The target is a bacterial N-acetylmuramoyl-L-alanine amidase.

Target sequence: MKIAIDPGHGMSNRQSGIYDPGATHVENGFRHEEATIALKYGLILKDVFRAKGHEVFMTRDDAEDHAPVGMRAKNAKNAGCDVFISIHLNDFDDDAANGQEVLYRDSDDKLFAQNLQNALLAITGFKDRSIKKREDLAVLKFQGPSALIELGFIANDSNRETLLNPQKRNAICGAIAEVTVAQFGS

Starting minibinder sequence: NPEIEATKRRLDDLFNQYAYVGDLLRDGFDLEAVTGVPVSSYNPEKYTPEEQALHARTEARFEAELAGIKAKIRATQAKLRALEKAAQ

The two are predicted to dock like this:
């Protein structure tokens, strides 16, 4: 099958020619950006799906790719994708917010969102924020199975450190691919 | 304590409201879906000046809603702390 992978934010996401870093957090003078972390996850996930014999369409695959948020689902459909996965980090002002959630458009996507949530919580041990229905997100208008993963909160030290750990990151990407293939693969 | 439990449920509801509006703003809302106003293109770069203005007003509305919900969260957190202290 063909998987659409959507690393959130990036160049022209909200405004043409303007880079959208997404959520940010400064740690010891270093600025963490959601767009950078999501891209890294997306590139690893691309390699994992291809190693399993699947095709991948990236809505963006570097910091310079122009990818308006309103076009991502349409571009993935036009590329012939069977499944759409968006990768994000969540945001709150401080370390008080914590945990993982998966967003889904409607009841047809609920099982996929729940299977993703369960598999990722088993790896991360993050607070379970439940799956959540979101009918109004542009990227979830993909005509086919879709989910948006909020991996954790960028400003939460425990969440961020886990998500930046290479071993955990590889396990997370492996689990996303396994759930997707088990549910939709032939 | 019933009042503590009711306040915790209120706080959970407020965090869910905050998350919903935050998802729309941060993860990208579909302009037609949230406003009910037809748009001429899926491509925001092709929005008319009126559509661009509607998008900007919609973003500002969600930003104001987030700020309002956050203020309610802070007030409810303060109420919960006071109730828990009084029950000690």
């Amino acid at each position: 099958m063909k998987i659409a992978i959507d690393p959130g934010h990036g160049m022209s996401n909200r405004q043409s020619g303007i880079y959208d870093p997404g959520a940010t957090h400064v740690e010891n003078g270093f600025r963490h950006e959601e767009a950078t972390i999501a891209l890294k996850y997306g590139l690893i996930l691309k390699d994992v799906f291809r190693a399993k014999g699947h095709e991948v369409f990236m809505t963006r695959d570097d910091a310079e790719d122009h990818a308006p948020v309103g076009m991502r689902a349409k571009n993935a459909k036009n590329a012939g994708c069977d499944v759409f996965i968006s990768i994000h980090l969540n945001d709150f002002d401080d370390d008080a917010a914590n945990g993982q959630e998966v967003l889904y458009r409607d009841s047809d996507d609920k099982l996929f969102a729940q299977n993703l949530q369960n598999a990722l919580l088993a790896i991360t041990g993050f607070k379970d924020r439940s799956i959540k229905k979101r009918e109004d997100l542009a990227v979830l208008k993909f005509q086919g199975p879709s989910a948006l993963i909020e991996l954790g909160f960028i400003a939460n030290d425990s969440n961020r450190e886990t998500l930046l750990n290479p071993q955990k990151r590889n396990a997370i990407c492996g689990a996303i691919a396994e759930v997707t293939v088990a549910q939709f693969g032939s | 304590n019933p009042e503590i439990e009711a306040t915790k449920r209120r706080l959970d509801d407020l965090f869910n409201q905050y998350a919903y509006v935050g998802d729309l703003l941060r993860d990208g809302f579909d302009l037609e879906a949230v406003t009910g106003v037809p748009v001429s293109s899926y491509n925001p770069e092709k929005y008319t000046p009126e559509e661009q203005a509607l998008h900007a007003r919609t973003e500002a509305r969600f930003e104001a809603e987030l700020a309002g919900i956050k203020a309610k969260i802070r007030a409810t957190q303060a109420k919960l702390r006071a109730l828990e202290k009084a029950a000690q």

Every structure and binding effect described here is a computational prediction, not a measurement.

Relative to the starting design, Tyr42→Thr makes the minibinder a better predicted binder and becomes the incumbent, the design to beat. The loop tyrosine rests against target Lys74, whereas threonine only grazes Gly70, Met71 and Lys74. Elsewhere, binder Asn16 and Tyr20 gain hydrogen bonds to target Arg129 and Arg134, so the benefit may lie in how helix 1 settles.

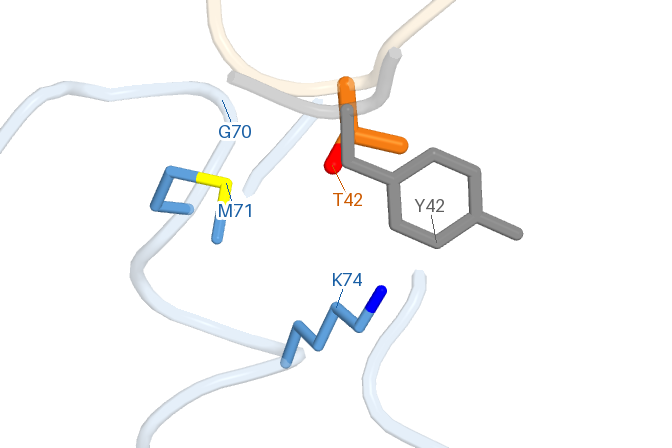
Tyr42→Thr beside target Gly70, Met71 and Lys74, with the old side chain gray, the new one orange and target residues blue. These views use one predicted model apiece and draw its polar contacts as dashes; only those that persist from model to model count as bonds in the text.

The predicted outcome for Lys70→Tyr, compared with the incumbent, is a wash. This helix 3 lysine forms a salt bridge with target Asp93. Tyrosine hydrogen-bonds to the same aspartate and leans on Phe92, apparently an even trade, and lysine stays.

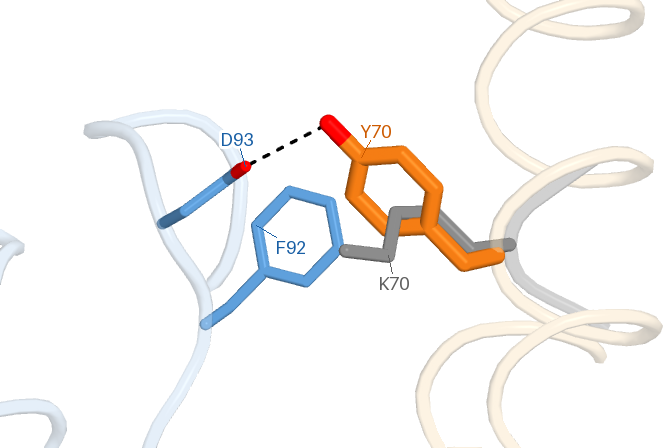
Lys70→Tyr with target Phe92 and Asp93.

With Asp27→Phe, interaction with the target is expected to be essentially unaffected. The helix 1 aspartate hydrogen-bonds to target His88 but lies close to the like charges of Glu34 and Glu150. Phenylalanine removes that charge and adds contacts with target Leu103, Leu137 and Val139. Binder Asp12 and Phe15 lose contacts, however, which may cancel the benefit.

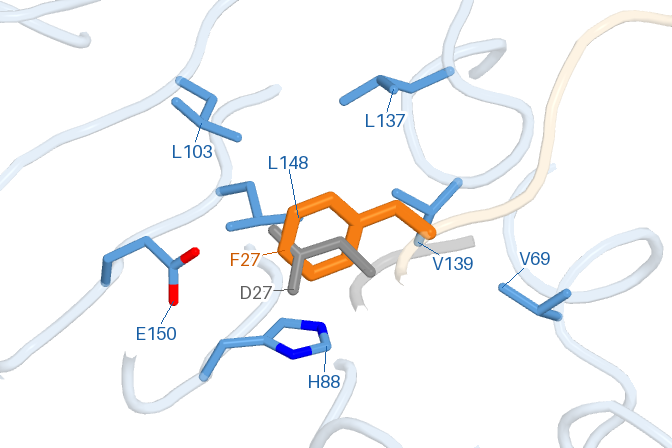
Asp27→Phe among target His88, Leu103, Leu137, Val139 and Leu148.

The computed binding call for Pro44→Gln is a gain, and the mutation is kept. The loop proline scarcely reaches target Pro68 and Gly70, while the longer, polar glutamine lies against Arg14 and hydrogen-bonds to its backbone. Binder Thr42 and Glu45 also pick up hydrogen bonds, to the target's Gly70 backbone and His66, suggesting a better-anchored loop.

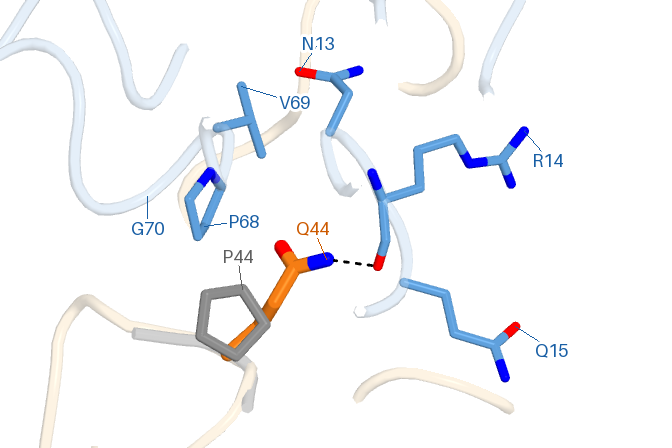
Pro44→Gln near target Asn13, Arg14, Pro68 and Gly70.

For the reversal Thr42→Tyr, predicted binding is flat, so threonine remains. Tyrosine gives up the hydrogen bond to the backbone of target Gly70 and recovers its contact with Lys74. With Gln44 in the binder, threonine's earlier advantage no longer shows, so its value seems to depend on the surrounding loop.

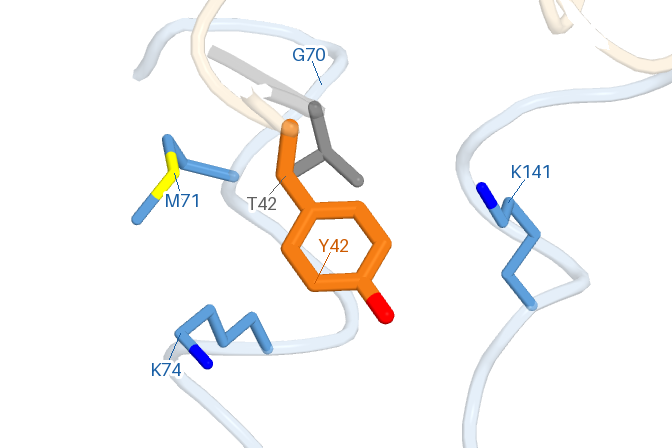
Thr42→Tyr with target Gly70, Met71, Lys74 and Lys141.

With Phe29→Val, modelled binding persists about unchanged, and the incumbent stands. Both versions of this loop residue merely brush the target around Asp136 and Ala138, so the ring probably contributes little to the interface.

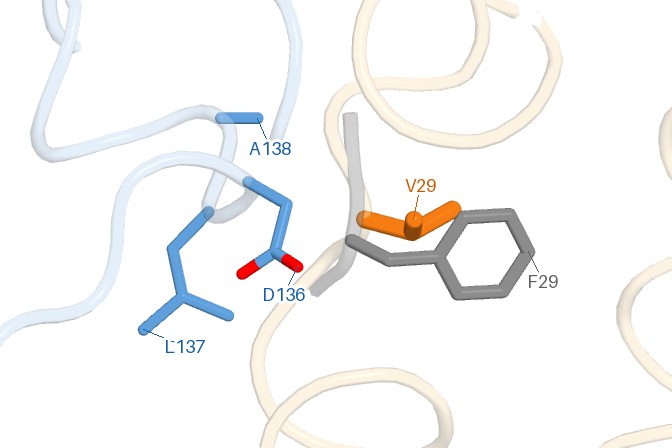
Phe29→Val beside target Asp136, Leu137 and Ala138.

Relative to the incumbent, Asp27→Ile yields a better predicted binder and is carried forward. Isoleucine forfeits the hydrogen bond to target His88 but nestles against His88, Leu137 and Leu148, with no charge to oppose Glu34 and Glu150. Next door, binder Arg26 gains a salt bridge to target Glu34 and a hydrogen bond to the Leu89 backbone. Since phenylalanine also removes the charge without a net gain, isoleucine's compact shape probably matters too.

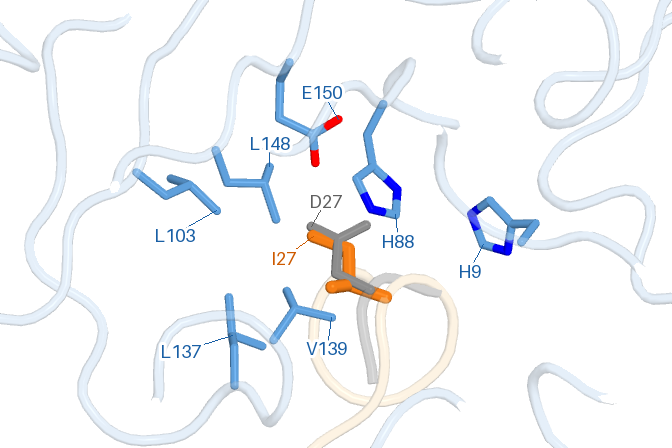
Asp27→Ile among target His88, Leu137, Leu148 and Glu150.

The predicted outcome for Gly28→Leu, against the new incumbent, is a large loss. The glycine sits just past helix 1 and makes a main-chain hydrogen bond with the backbone of target Ala138. The leucine variant cannot be placed reliably on the target, so its contacts are unknown. Plausibly, this close approach leaves no room for a side chain, or the turn needs glycine's conformational freedom.

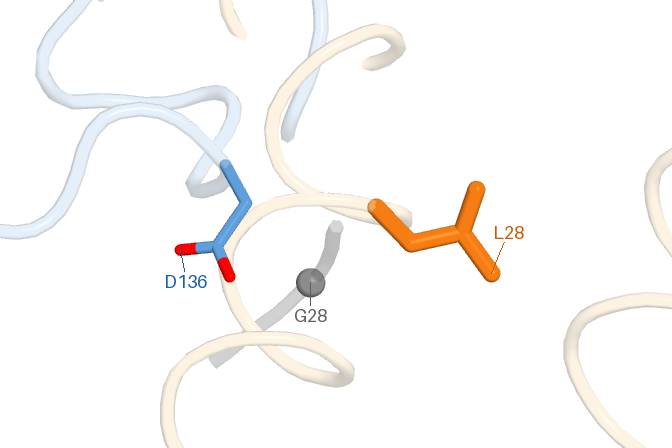
Gly28→Leu near target Asp136, with the variant laid onto the earlier design's pose.

With Asp23→His, the interaction is expected to be disfavoured. This helix 1 aspartate forms a salt bridge with target Arg134, despite having Glu101 and Glu150 nearby. Histidine hydrogen-bonds to Glu101 and Arg134 and touches Leu103, but the ion pair goes, as do contacts from binder Asp12 and Phe15. The salt bridge seems worth the neighbouring repulsion.

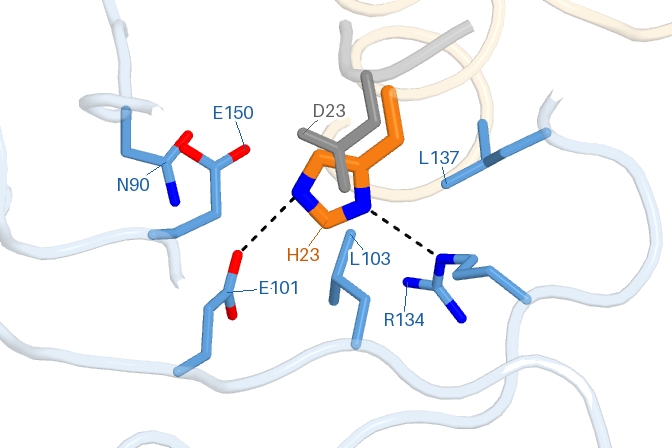
Asp23→His with target Glu101, Leu103, Arg134 and Glu150.

The computed call for Asp30→Gly is a heavy loss of binding. The loop aspartate holds the target in two ways, through a backbone-to-backbone hydrogen bond with Asp136 and a salt bridge with Lys141. Glycine keeps no consistent contact, and binder Arg26 and Gln44 lose interactions too. Removing the charge while loosening the loop may unseat the binder more widely.

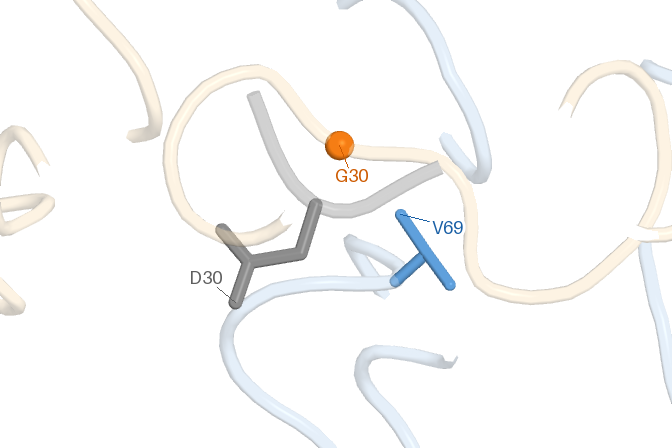
Asp30→Gly with target Val69, the old binder laid onto the new pose.

For Asp23→Met, predicted binding is down. Methionine lies against target Leu103, Arg134 and Leu137 but cannot pair with the arginine's charge, and binder Tyr20 loses its backbone hydrogen bond to that residue. As in the histidine step, extra packing apparently fails to replace the salt bridge.

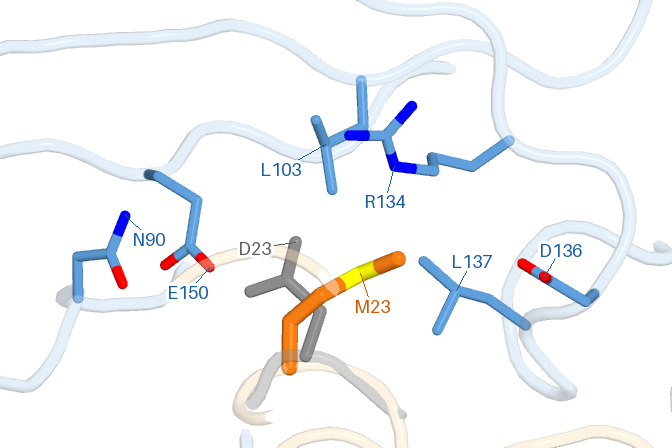
Asp23→Met among target Leu103, Arg134 and Leu137.

With Phe15→Leu, modelled binding holds roughly steady, and phenylalanine is retained. From helix 1, either side chain covers target Phe92, Ala96 and Ala97, which suggests that this patch takes an aliphatic group as readily as an aromatic one.

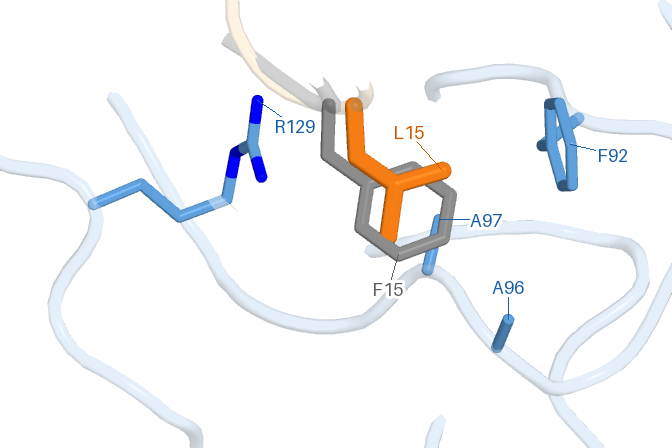
Phe15→Leu against target Phe92, Ala96 and Ala97.

Relative to the incumbent, Gln44→Ser gives a poorer predicted binder. In the incumbent, glutamine hydrogen-bonds to the backbones of target Asn13 and Gly70 and rests on Pro68, while serine only skims Arg14. Taken with the proline result, this suggests that the position needs reach as well as polarity.

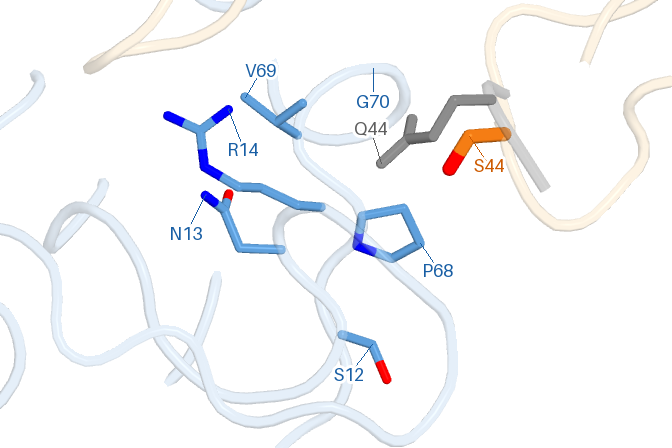
Gln44→Ser near target Asn13, Arg14, Pro68 and Gly70.

The computed outcome for Asn43→Gly, set against the incumbent, is a loss. The loop asparagine sits against target Met71, which glycine hardly reaches. Farther away, binder Asp12 loses its salt bridge to target Lys127, and binder Phe15 leaves target Ala96 and Ala97. Lost packing and a more flexible loop could both contribute.

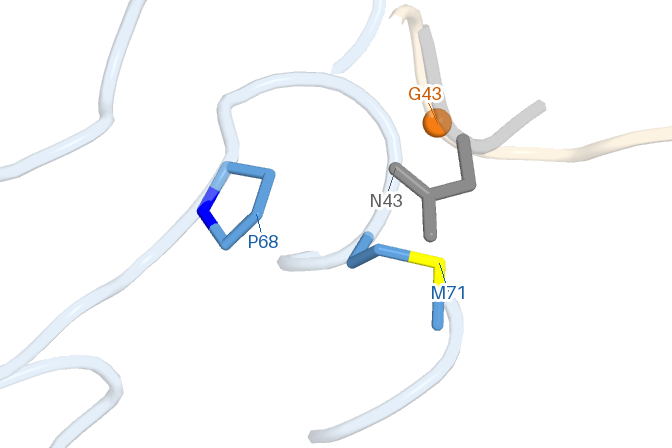
Asn43→Gly beside target Pro68 and Met71.

With Tyr20→Phe, the interaction is predicted to be largely unaffected, so tyrosine stays. This helix 1 position keeps both its packing against target Arg134 and its backbone hydrogen bond to that residue, and the hydroxyl appears dispensable.

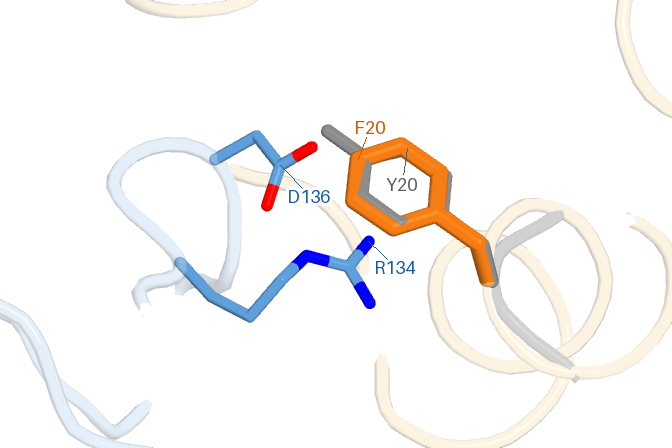
Tyr20→Phe with target Arg134 and Asp136.

The modelled binding call for Asp30→Ile is a large loss. Isoleucine preserves the main-chain hydrogen bond with target Asp136 and touches Asp136, Leu137, Ala138 and Lys141, but the salt bridge is gone. Binder Asn16, Tyr20 and Arg26 also shed polar contacts. Because both glycine and isoleucine fare so badly, the charge pairing with target Lys141 is the likeliest common factor.

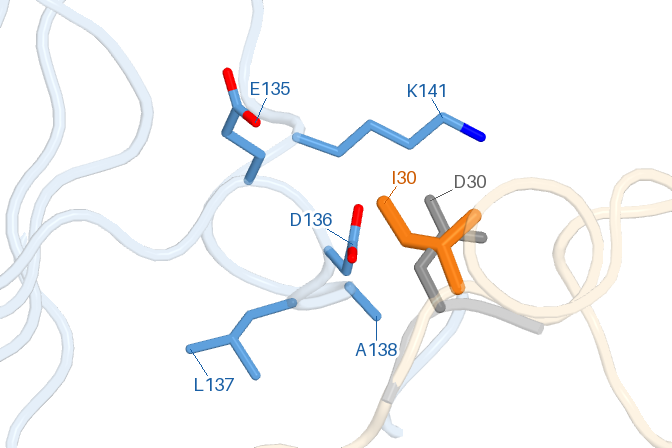
Asp30→Ile alongside target Asp136, Leu137, Ala138 and Lys141.

For Ile27→Tyr, predicted binding is sharply down. Tyrosine keeps isoleucine's partners, adds target Leu103 and hydrogen-bonds to Glu150, so the local contacts do not explain the drop. As with phenylalanine here, binder Asp12 and Phe15 lose their hold on target Lys127, Ala96 and Ala97. A bulky ring may shift helix 1, and burying a hydroxyl may add a further cost.

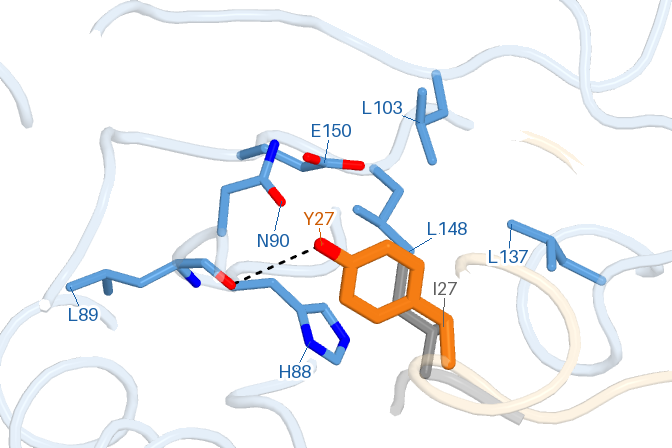
Ile27→Tyr among target His88, Leu103, Leu137, Leu148 and Glu150.

With Tyr18→Phe, computed binding stays about the same, and the incumbent is kept. Either ring reaches from helix 1 to lie against target Phe92, a contact that seems not to need the hydroxyl.

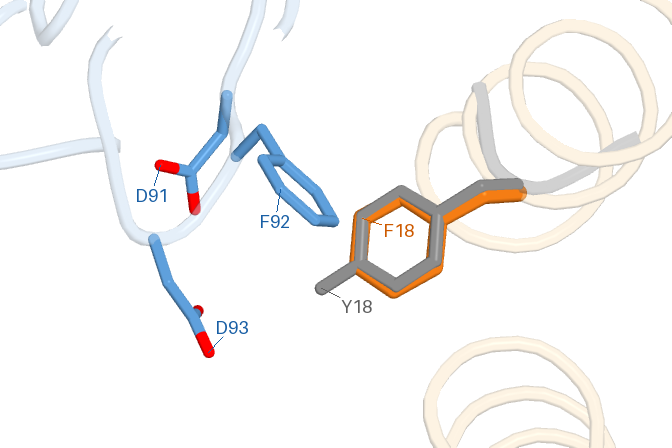
Tyr18→Phe beside target Asp91, Phe92 and Asp93.

The best design overall carries Tyr42→Thr, Pro44→Gln and Asp27→Ile. It is predicted to bind far better than the starting design, and its interface is modelled with confidence.

Its sequence: NPEIEATKRRLDDLFNQYAYVGDLLRIGFDLEAVTGVPVSSTNQEKYTPEEQALHARTEARFEAELAGIKAKIRATQAKLRALEKAAQ

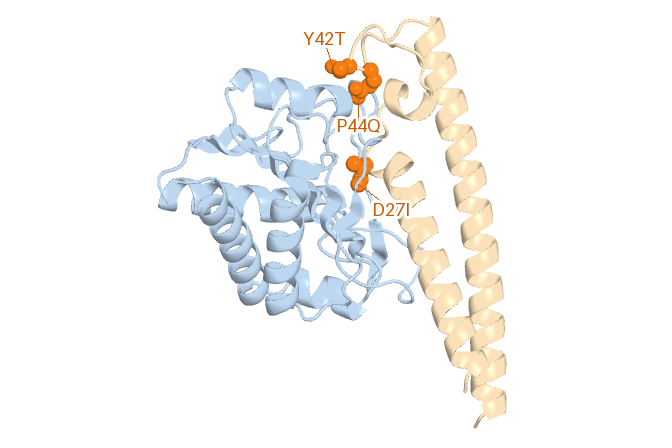
The whole final complex, with the target pale blue, the binder pale orange and the side chains that differ from the start as orange spheres.

Against this target, the predictions favour an interface carried by the binder's helix 1 and the loop just after it. Position 27 does best with a compact hydrophobic side chain against target His88, Leu137 and Leu148. Around it, binder Asp23 pairs with target Arg134, binder Asp30 with target Lys141, and binder Gly28 brings the main chain up to target Ala138. Binder Arg26 engages target Glu34 and Glu150, although no mutation tests it. In the other contacting loop, the preference is for Asn43 against target Met71 and a long polar side chain at 44 that reaches the target's backbone.

Binder positions 15, 18 and 20 accept the conservative changes that preserve their packing, and positions 29, 70 and, once Gln44 is present, 42 also show some latitude. The predictions argue against removing the carboxylate at 23 or especially 30, putting bulk at 28, placing an acid or particularly tyrosine at 27, and shortening 43 or 44. Added contacts are not enough to improve predicted binding when they come at the expense of those salt bridges.